Q: What is the target, and where does the antibody sit on it?

A: It is a bacterial BrnT family toxin, and the site spans helices, strands and loops. All structures and outcomes here are computed predictions, and none comes from an assay.

Q: Here is the target: MKFAWDEEKNATNMQKHGFDFADGEDLFDGQSPFLVAADEDDDHGEDRWRGIGVIQGRVVVAVFTEREPDIIRFISLRKANQQERRAYEEAIKDELGPH

And here is the starting antibody Fv: VH: EVQLVESGGGLVQPGRSLRLSCTASGFTDNYADTDWVRQAPGKGLEWVAEIEYNSYATHTEYAESVKGRFTISRDDSKSIVYLQMNSLRTEDTALYYCTRDGSESDSDSSTFYMDVWGKGTTVTVSS VL: DIQMTQSPSSVSASVGDRVTITCRASQSINGYLNWYQQKPGKAPKLLIYKADTLQSGVPSRFSGSGSGTDFTLTISSLQPEDFASYFCQQGRPNTVTFGGGTKVEME

A model of the two together, with the target as the first chain:
């Protein structure tokens, strides 16, 4: 699996949200649940996905596209709000480990 | 409905340790972010530490002034957040508040604000 | 860390006065600035979050504005219960800093 992004968009994302898109690769490493759905926003002929998962102890929301079976292209990466965190925790409740 | 009660403050000598507790009531879940904020007598507010929980990991952040000396932690079974304060200094003298962040309703969610505050517990470090 | 410069450090005012308090961030915080009120002997109380959104129960005489680096808290007509200290706070991820505070006191 390969990852891509626009470097100008990444710089904006880091300033606005405090996350480097490179950190988003951790969402796909299988070490924690990553819940993905189609993005509800009207798109532009691209399949857009919205995922919620964990990066270094923080629950985050990623918006990304898939450009081939193997390429994930990040669009945005931000900390989840409290409502999104509660939804994430409820969705994974029966999969809780020793945490 | 959420209430936070701090305890564990007291008078200690420099170089000693103290552990503060923040007990929460009225929480609907155990995953709310919790912070410690302190206020020296007659001074302004200073953020000290943050803990964020999820079912797979814990995230902590510290102010530079306390990094390496203070440790924030949580007891999952009792909804208690701790602040372990080691190697205390006279400049750590303050009223210590615990707080809860309230980013719940913001769809942008990139902001952090403290909408619940305890009454504080006093730590005095003097030789 | 992002430094928050708050001014003035104190202001003397009378009931009915318009009071303006400013807060400047050392770099852009994109409107992620909060305001707190603290009365003597009490814990701080959230007034405004995200620069301009009033917390529930806060009177409409309080308002906030600004974006980027420069932010303002305004009390349009000071009331007796508004004599207190006010603090700004930036809440970007990974750092939390408060301004130095502004004491609003009776003239």
């Amino acid at each position: 699996m390969k990852f891509a992004w626009d470097e100008e968009k990444n710089a904006t994302n880091m300033q606005k949200h405090g996350f480097d898109f490179a950190d988003g690769e951790d969402l796909f490493d299988g070490q924690s649940p990553f819940l993905v759905a189609a993005d509800e926003d009207d798109d532009h002929g691209e399949d857009r996905w919205r995922g919620i998962g964990v990066i270094q102890g923080r629950v985050v929301v990623a918006v990304f596209t898939e450009r081939e079976p193997d390429i994930i292209r990040f669009i945005s990466l931000r900390k989840a709000n409290q409502q999104e965190r509660r939804a994430y925790e409820e969705a994974i409740k029966d999969e809780l480990g020793p945490h | 409905e959420v209430q936070l009660v701090e305890s564990g403050g007291g008078l200690v000598q420099p170089g000693r340790s103290l552990r503060l507790s923040c007990t929460a009531s009225g929480f609907t879940d155990n995953y709310a972010d919790t912070d410690w904020v302190r206020q020296a007598p007659g001074k302004g507010l200073e953020w000290v530490a943050e803990i964020e929980y999820n079912s797979y990991a814990t995230h902590t952040e510290y102010a530079e002034s306390v990094k390496g000396r203070f440790t924030i932690s949580r007891d999952d079974s009792k909804s208690i957040v701790y602040l372990q304060m080691n190697s205390l200094r006279t400049e750590d003298t303050a009223l210590y508040y615990c707080t809860r962040d309230g980013s719940e309703s913001d769809s942008d969610s990139s902001t952090f604000y403290m909408d619940v505050w305890g009454k504080g517990t006093t730590v005095t470090v003097s030789s | 860390d992002i430094q928050m410069t708050q001014s003035p450090s104190s202001v003397s005012a009378s009931v009915g006065d318009r009071v303006t308090i400013t807060c400047r961030a050392s770099q852009s915080i994109n409107g992620y600035l909060n305001w707190y009120q603290q009365k003597p002997g009490k814990a701080p109380k959230l007034l405004i979050y995200k620069a301009d959104t009033l917390q529930s129960g806060v009177p409409s005489r309080f308002s906030g504005s600004g974006s980027g680096t420069d932010f303002t808290l305004t009390i349009s007509s000071l009331q007796p219960e508004d004599f207190a200290s006010y603090f700004c706070q930036q809440g970007r991820p990974n750092t939390v800093t408060f301004g130095g505070g502004t004491k609003v006191e009776m003239e």

How do they meet?

A: Numbering runs sequentially along each chain, not by an antibody scheme. Acidic heavy chain residues pair with target Arg58, Lys79, Arg85 and Arg86, while the light chain meets target Gln15 to His17.

Q: In CDR-H3, heavy Asp101 hydrogen-bonds to target Gln82, and heavy Ser110 to target His17. Is heavy D101N with S110V neutral for binding?

A: No, it's predicted to be beneficial, and becomes the current lead. Heavy Val110 rests against target Arg78 and Asn81, heavy Asn101 only grazes target Gln82, and heavy Glu50 gains a salt bridge to target Lys79. The new packing may help, but neither swap is tested alone.

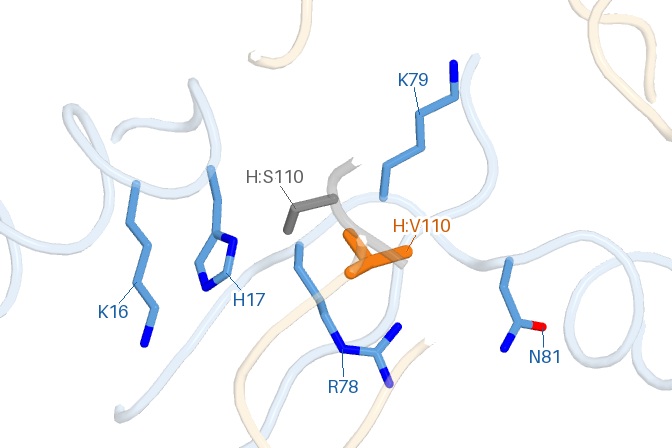
Heavy S110V, old side chain gray and new orange, with target Lys16, His17, Arg78, Lys79 and Asn81 in blue. Each close-up shows one of several predicted models, with close polar atoms joined by dashes; the discussion ignores those that don't recur across predictions.

Q: Light Asn30, in CDR-L1, hydrogen-bonds to target Gln15. Does light N30Y weaken or strengthen binding?

A: It strengthens predicted binding and is carried forward. The tyrosine lies against target Gln15 and Lys16. A broad ring probably suits these long side chains better than a small amide does.

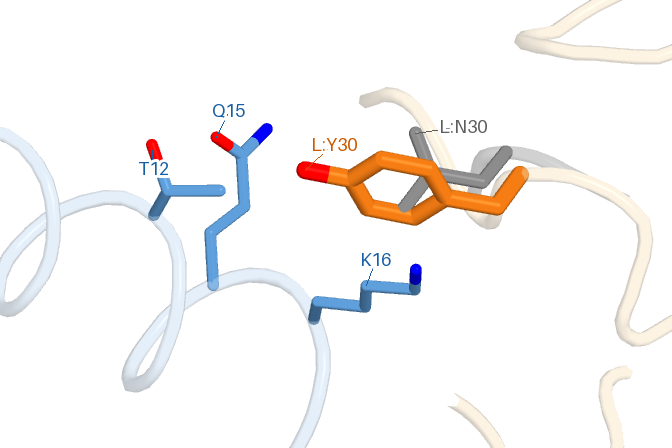
Light N30Y with target Thr12, Gln15 and Lys16.

Q: Heavy Ala57, in CDR-H2, sits against target Gly57, and light Ser28, in CDR-L1, skims target Gln15. Will a mutant with heavy A57V and light S28K bind worse?

A: Yes, worse by prediction, so both are dropped. Each new residue touches much what the old one did, while heavy Glu52 rearranges its contacts. Lysine may be unwelcome near so basic a site, but the contacts don't settle the cause.

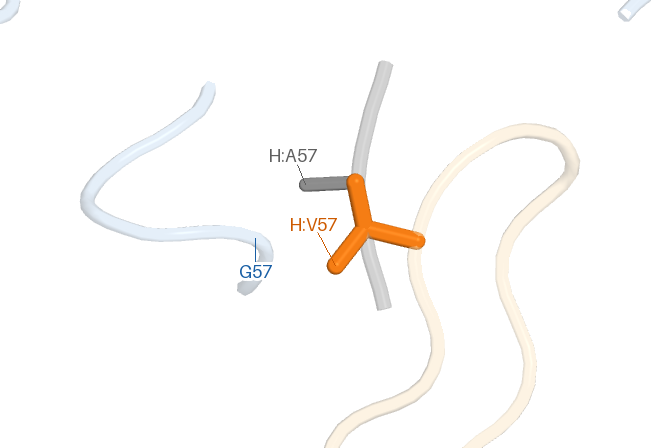
Heavy A57V with target Gly57.

Q: Heavy Gly102, in CDR-H3, hardly reaches target Gln82. If the current lead acquires heavy G102R, which way would binding move?

A: Downward, the model suggests, so glycine stays. Arginine also just brushes target Gln82, and contacts elsewhere disappear, including light Tyr30's packing against target Gln15. The loop may need glycine's small size or flexibility.

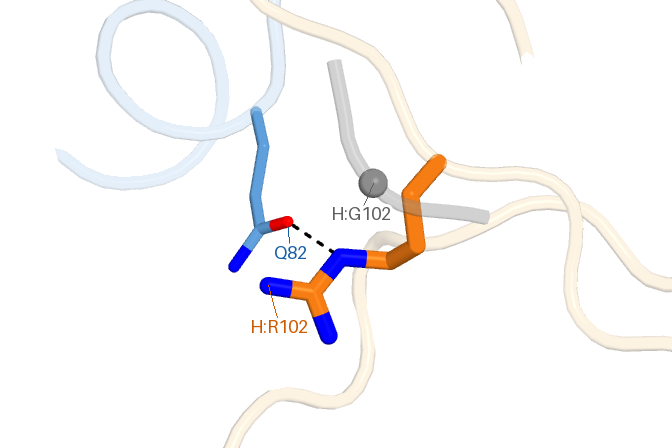
Heavy G102R with target Gln82.

Q: Heavy Ser55, in CDR-H2, hydrogen-bonds to target Glu89 through backbone and side chain, and heavy Asp106, in CDR-H3, grazes target Arg78. Is heavy S55T with D106G a neutral change?

A: No, it's predicted to be very detrimental, and is discarded. Threonine keeps the bonds to target Glu89, and glycine's backbone bonds to target Asn81, but heavy Ser105 loses its bond to that residue. Removing the aspartate may loosen the loop or cost electrostatic attraction, though threonine could share the blame.

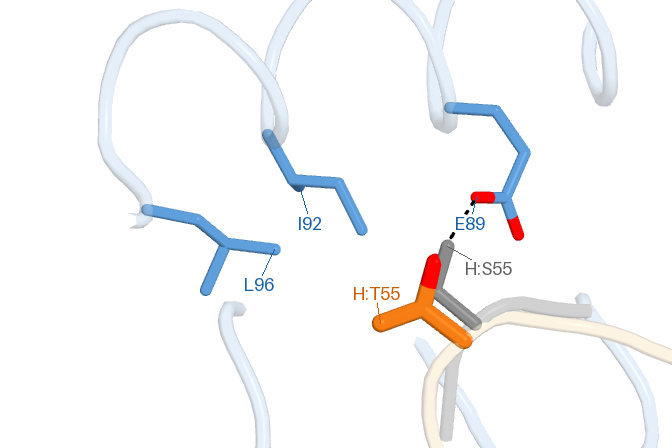
Heavy S55T with target Glu89, Ile92 and Leu96.

Q: In CDR-H2, heavy Asn54 bonds to target Gly57's backbone and touches target Val59, while heavy Ala57 rests on that same glycine. Does heavy N54S with A57S weaken or strengthen binding?

A: It strengthens computed binding, and both swaps join the current lead. Each serine hydrogen-bonds to target Gly57's backbone, and heavy Tyr31 gains contacts with target Gln82 and Glu89. Small hydroxyl groups plausibly suit exposed backbone, though the credit belongs to the pair.

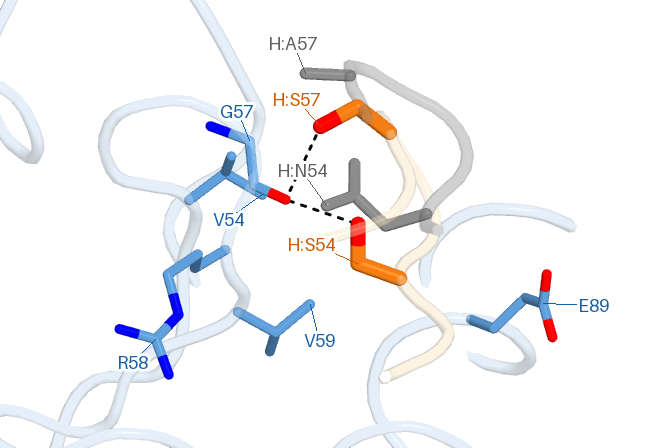
Heavy N54S and A57S with target Val54, Gly57, Arg58, Val59 and Glu89.

Q: Heavy Ser109, in CDR-H3, bonds through its backbone to target Arg78. Is the heavy S109D mutant going to bind worse?

A: No, it's expected to bind better, and becomes the current lead. Aspartate makes the same backbone bond, so direct contacts don't explain the gain. Longer-range attraction to the target's basic residues is one possibility.

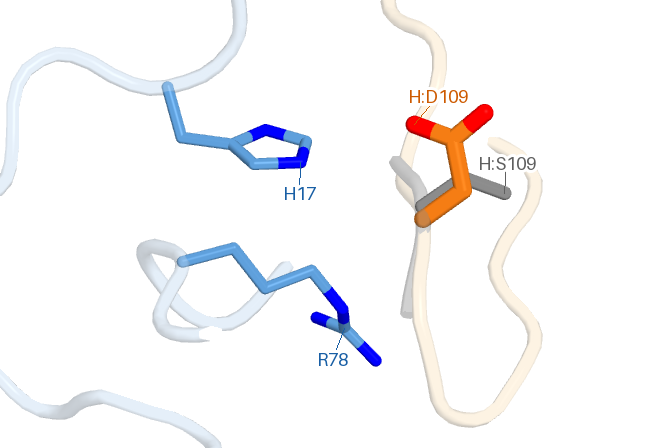
Heavy S109D with target His17 and Arg78.

Q: Heavy Val110 now leans on target Arg78. Supposing heavy V110L is added, where would binding go?

A: Down, by prediction, so valine stays. Leucine reaches target Arg78, Lys79 and Asn81, but heavy Asp109 loses its backbone bond to target Arg78. The larger side chain may push the loop out of position even as it touches more.

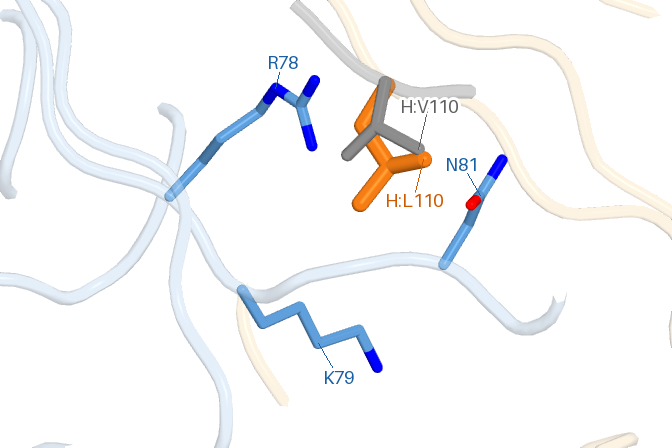
Heavy V110L with target Arg78, Lys79 and Asn81.

Q: In CDR-H3, heavy Asp106's backbone now bonds to target Arg78, and heavy Phe112 covers target Lys79 and Asn81. Is heavy D106Y with F112M neutral?

A: No, modelled binding is far worse, and neither is kept. Tyrosine finds no stable contact, methionine only skims target Lys79, and heavy Ser103 and Ser105 lose their bonds to target Asn81. Either swap could be unsettling the loop's hydrogen-bond network.

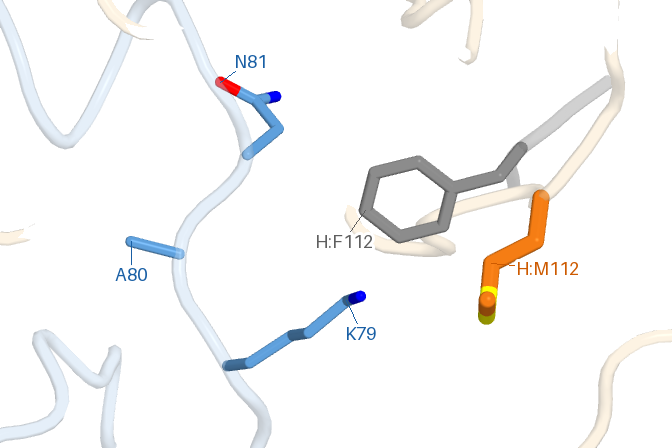
Heavy F112M with target Lys79, Ala80 and Asn81.

Q: Heavy Ser57 touches and bonds to target Gly57. Light Arg92, in CDR-L3, hydrogen-bonds to target His17 and to target Lys16's backbone. Does heavy S57R with light R92Y weaken or strengthen binding?

A: Neither; predicted binding is steady, and the current lead stands. Both bonds to the target's backbone go, but heavy Arg57 still touches target Gly57. Light Tyr92 keeps the bond to target His17 and lies against it and target Lys79. Added packing may offset the lost bonds.

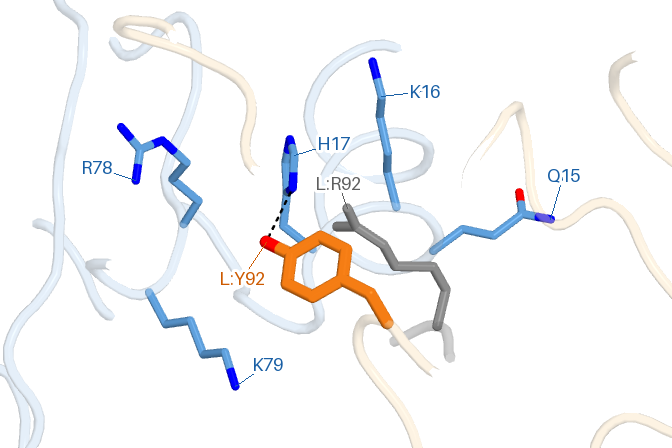
Light R92Y with target Gln15, Lys16, His17, Arg78 and Lys79.

Q: Heavy Asp108, in CDR-H3, forms a salt bridge with target Arg48 and a backbone bond to target His17, but lies near the similarly charged target Asp39. Will the heavy D108N mutant bind worse?

A: No, about equally in the model, and it isn't adopted. Asparagine keeps the backbone bond, and both touches and hydrogen-bonds to target Ser76. Removing the charge loses an attraction and a repulsion, which may roughly cancel.

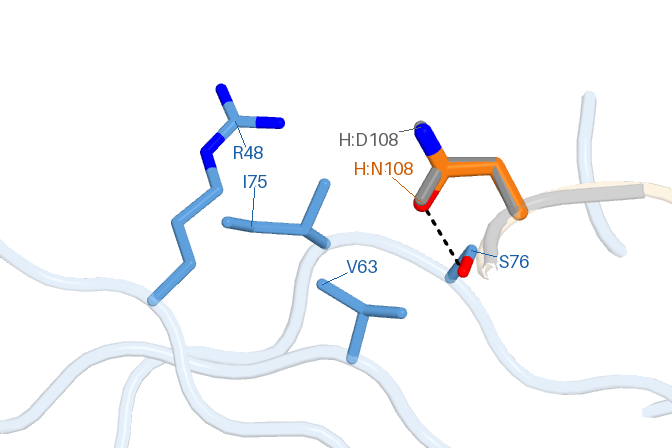
Heavy D108N with target Arg48, Val63, Ile75 and Ser76.

Q: Heavy Ser103, in CDR-H3, touches and hydrogen-bonds to target Asn81. With heavy S103D, which direction would binding move?

A: Probably nowhere; the prediction stays flat and serine remains. Aspartate holds target Asn81 and adds bonds to target Gln82, but other heavy residues lose bonds to target Glu84, Arg85 and Glu89. The local gain seems to be paid for along the helix.

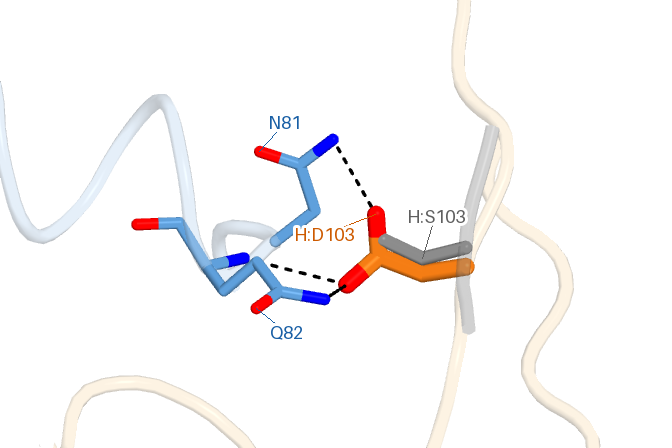
Heavy S103D with target Asn81 and Gln82.

Q: Given heavy Ser57's packing and hydrogen bond at target Gly57, is heavy S57I neutral?

A: Yes, it's predicted to be neutral, and the current lead is unchanged. Isoleucine gives up the bond and nestles against target Val54 and Gly57. Hydrophobic contact apparently compensates, which makes bulk alone an unlikely explanation for the earlier mutant with valine here.

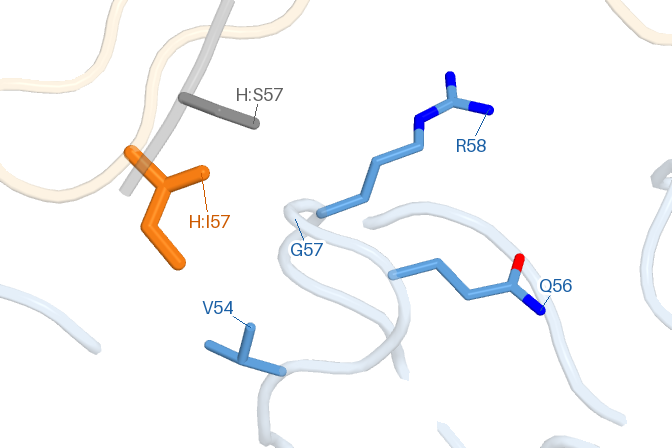
Heavy S57I with target Val54, Gln56, Gly57 and Arg58.

Q: Heavy Asp29, in CDR-H1, touches and bonds to target Gln82 and forms a salt bridge with target Arg86. Heavy Val110 rests on target Arg78. Does heavy D29F with V110L weaken or strengthen binding?

A: It greatly weakens predicted binding, so both are dropped. Phenylalanine has no lasting target contact. Leucine again spreads over target Arg78, Lys79 and Asn81, and heavy Asp109's backbone bond again goes. Leucine alone does less harm, so losing the aspartate's polar contacts probably adds to the damage.

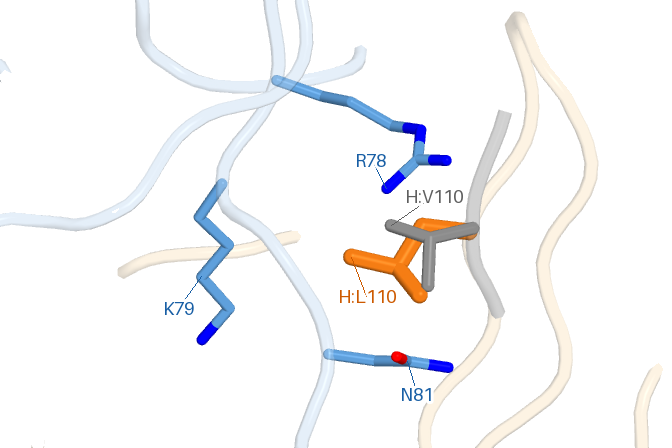
Heavy V110L with target Arg78, Lys79 and Asn81.

Q: Heavy Tyr56, in CDR-H2, lies against target Val54, Tyr88 and Ile92. Is the heavy Y56W mutant going to bind worse?

A: No, computed binding is about equal, and tyrosine stays. Tryptophan keeps target Ile92 and trades the others for target Glu89 and His99. This partly hydrophobic patch seems to accept either ring.

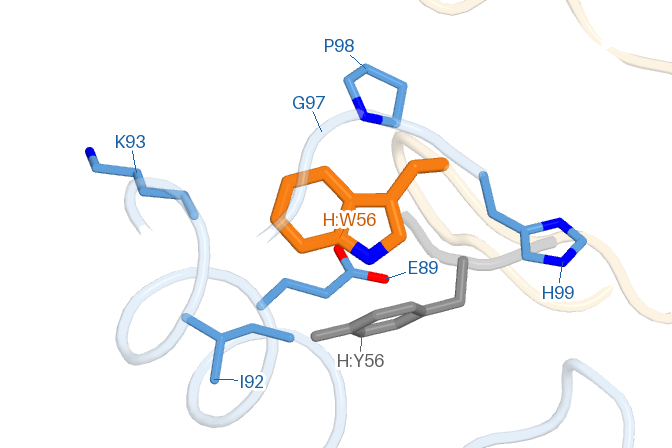
Heavy Y56W, the old binder laid onto the new pose, with target Glu89, Ile92, Lys93, Gly97, Pro98 and His99.

Q: Which mutant is best overall?

A: The one carrying heavy N54S, A57S, D101N, S109D and S110V with light N30Y. Its predicted binding is far better than the start's, and its interface is modelled with confidence. Its sequence is: VH: EVQLVESGGGLVQPGRSLRLSCTASGFTDNYADTDWVRQAPGKGLEWVAEIEYSSYSTHTEYAESVKGRFTISRDDSKSIVYLQMNSLRTEDTALYYCTRNGSESDSDDVTFYMDVWGKGTTVTVSS VL: DIQMTQSPSSVSASVGDRVTITCRASQSIYGYLNWYQQKPGKAPKLLIYKADTLQSGVPSRFSGSGSGTDFTLTISSLQPEDFASYFCQQGRPNTVTFGGGTKVEME

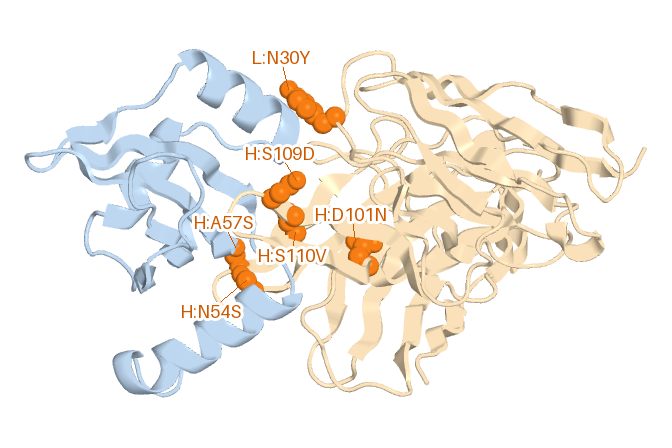
The whole final complex, target pale blue and binder pale orange, with side chains that differ from the start as orange spheres.

Q: What does this target want from a binder?

A: The predictions favor acidic side chains facing its basic ones: heavy Asp29, Asp33, Glu50 and Glu52 against target Arg58, Lys79, Arg85 and Arg86, with heavy Asp109 near target Arg78. They favor aromatic packing too, with light Tyr30 over target Gln15 and Lys16, heavy Tyr31 and Tyr56 along the helix bearing target Glu89, and probably heavy Phe112 over target Lys79. Serines at heavy 54 and 57 suit the backbone of target Gly57, and valine at heavy 110 fits against target Arg78. Heavy 56, 57, 103 and 108 tolerate some variation.

The predictions argue against arginine at heavy 102 and leucine at heavy 110. Replacing heavy Asp29, Asp106 or Phe112 also looks risky, though that evidence comes only from paired swaps. Extra contacts alone are not enough, since they can come at the expense of hydrogen bonds elsewhere.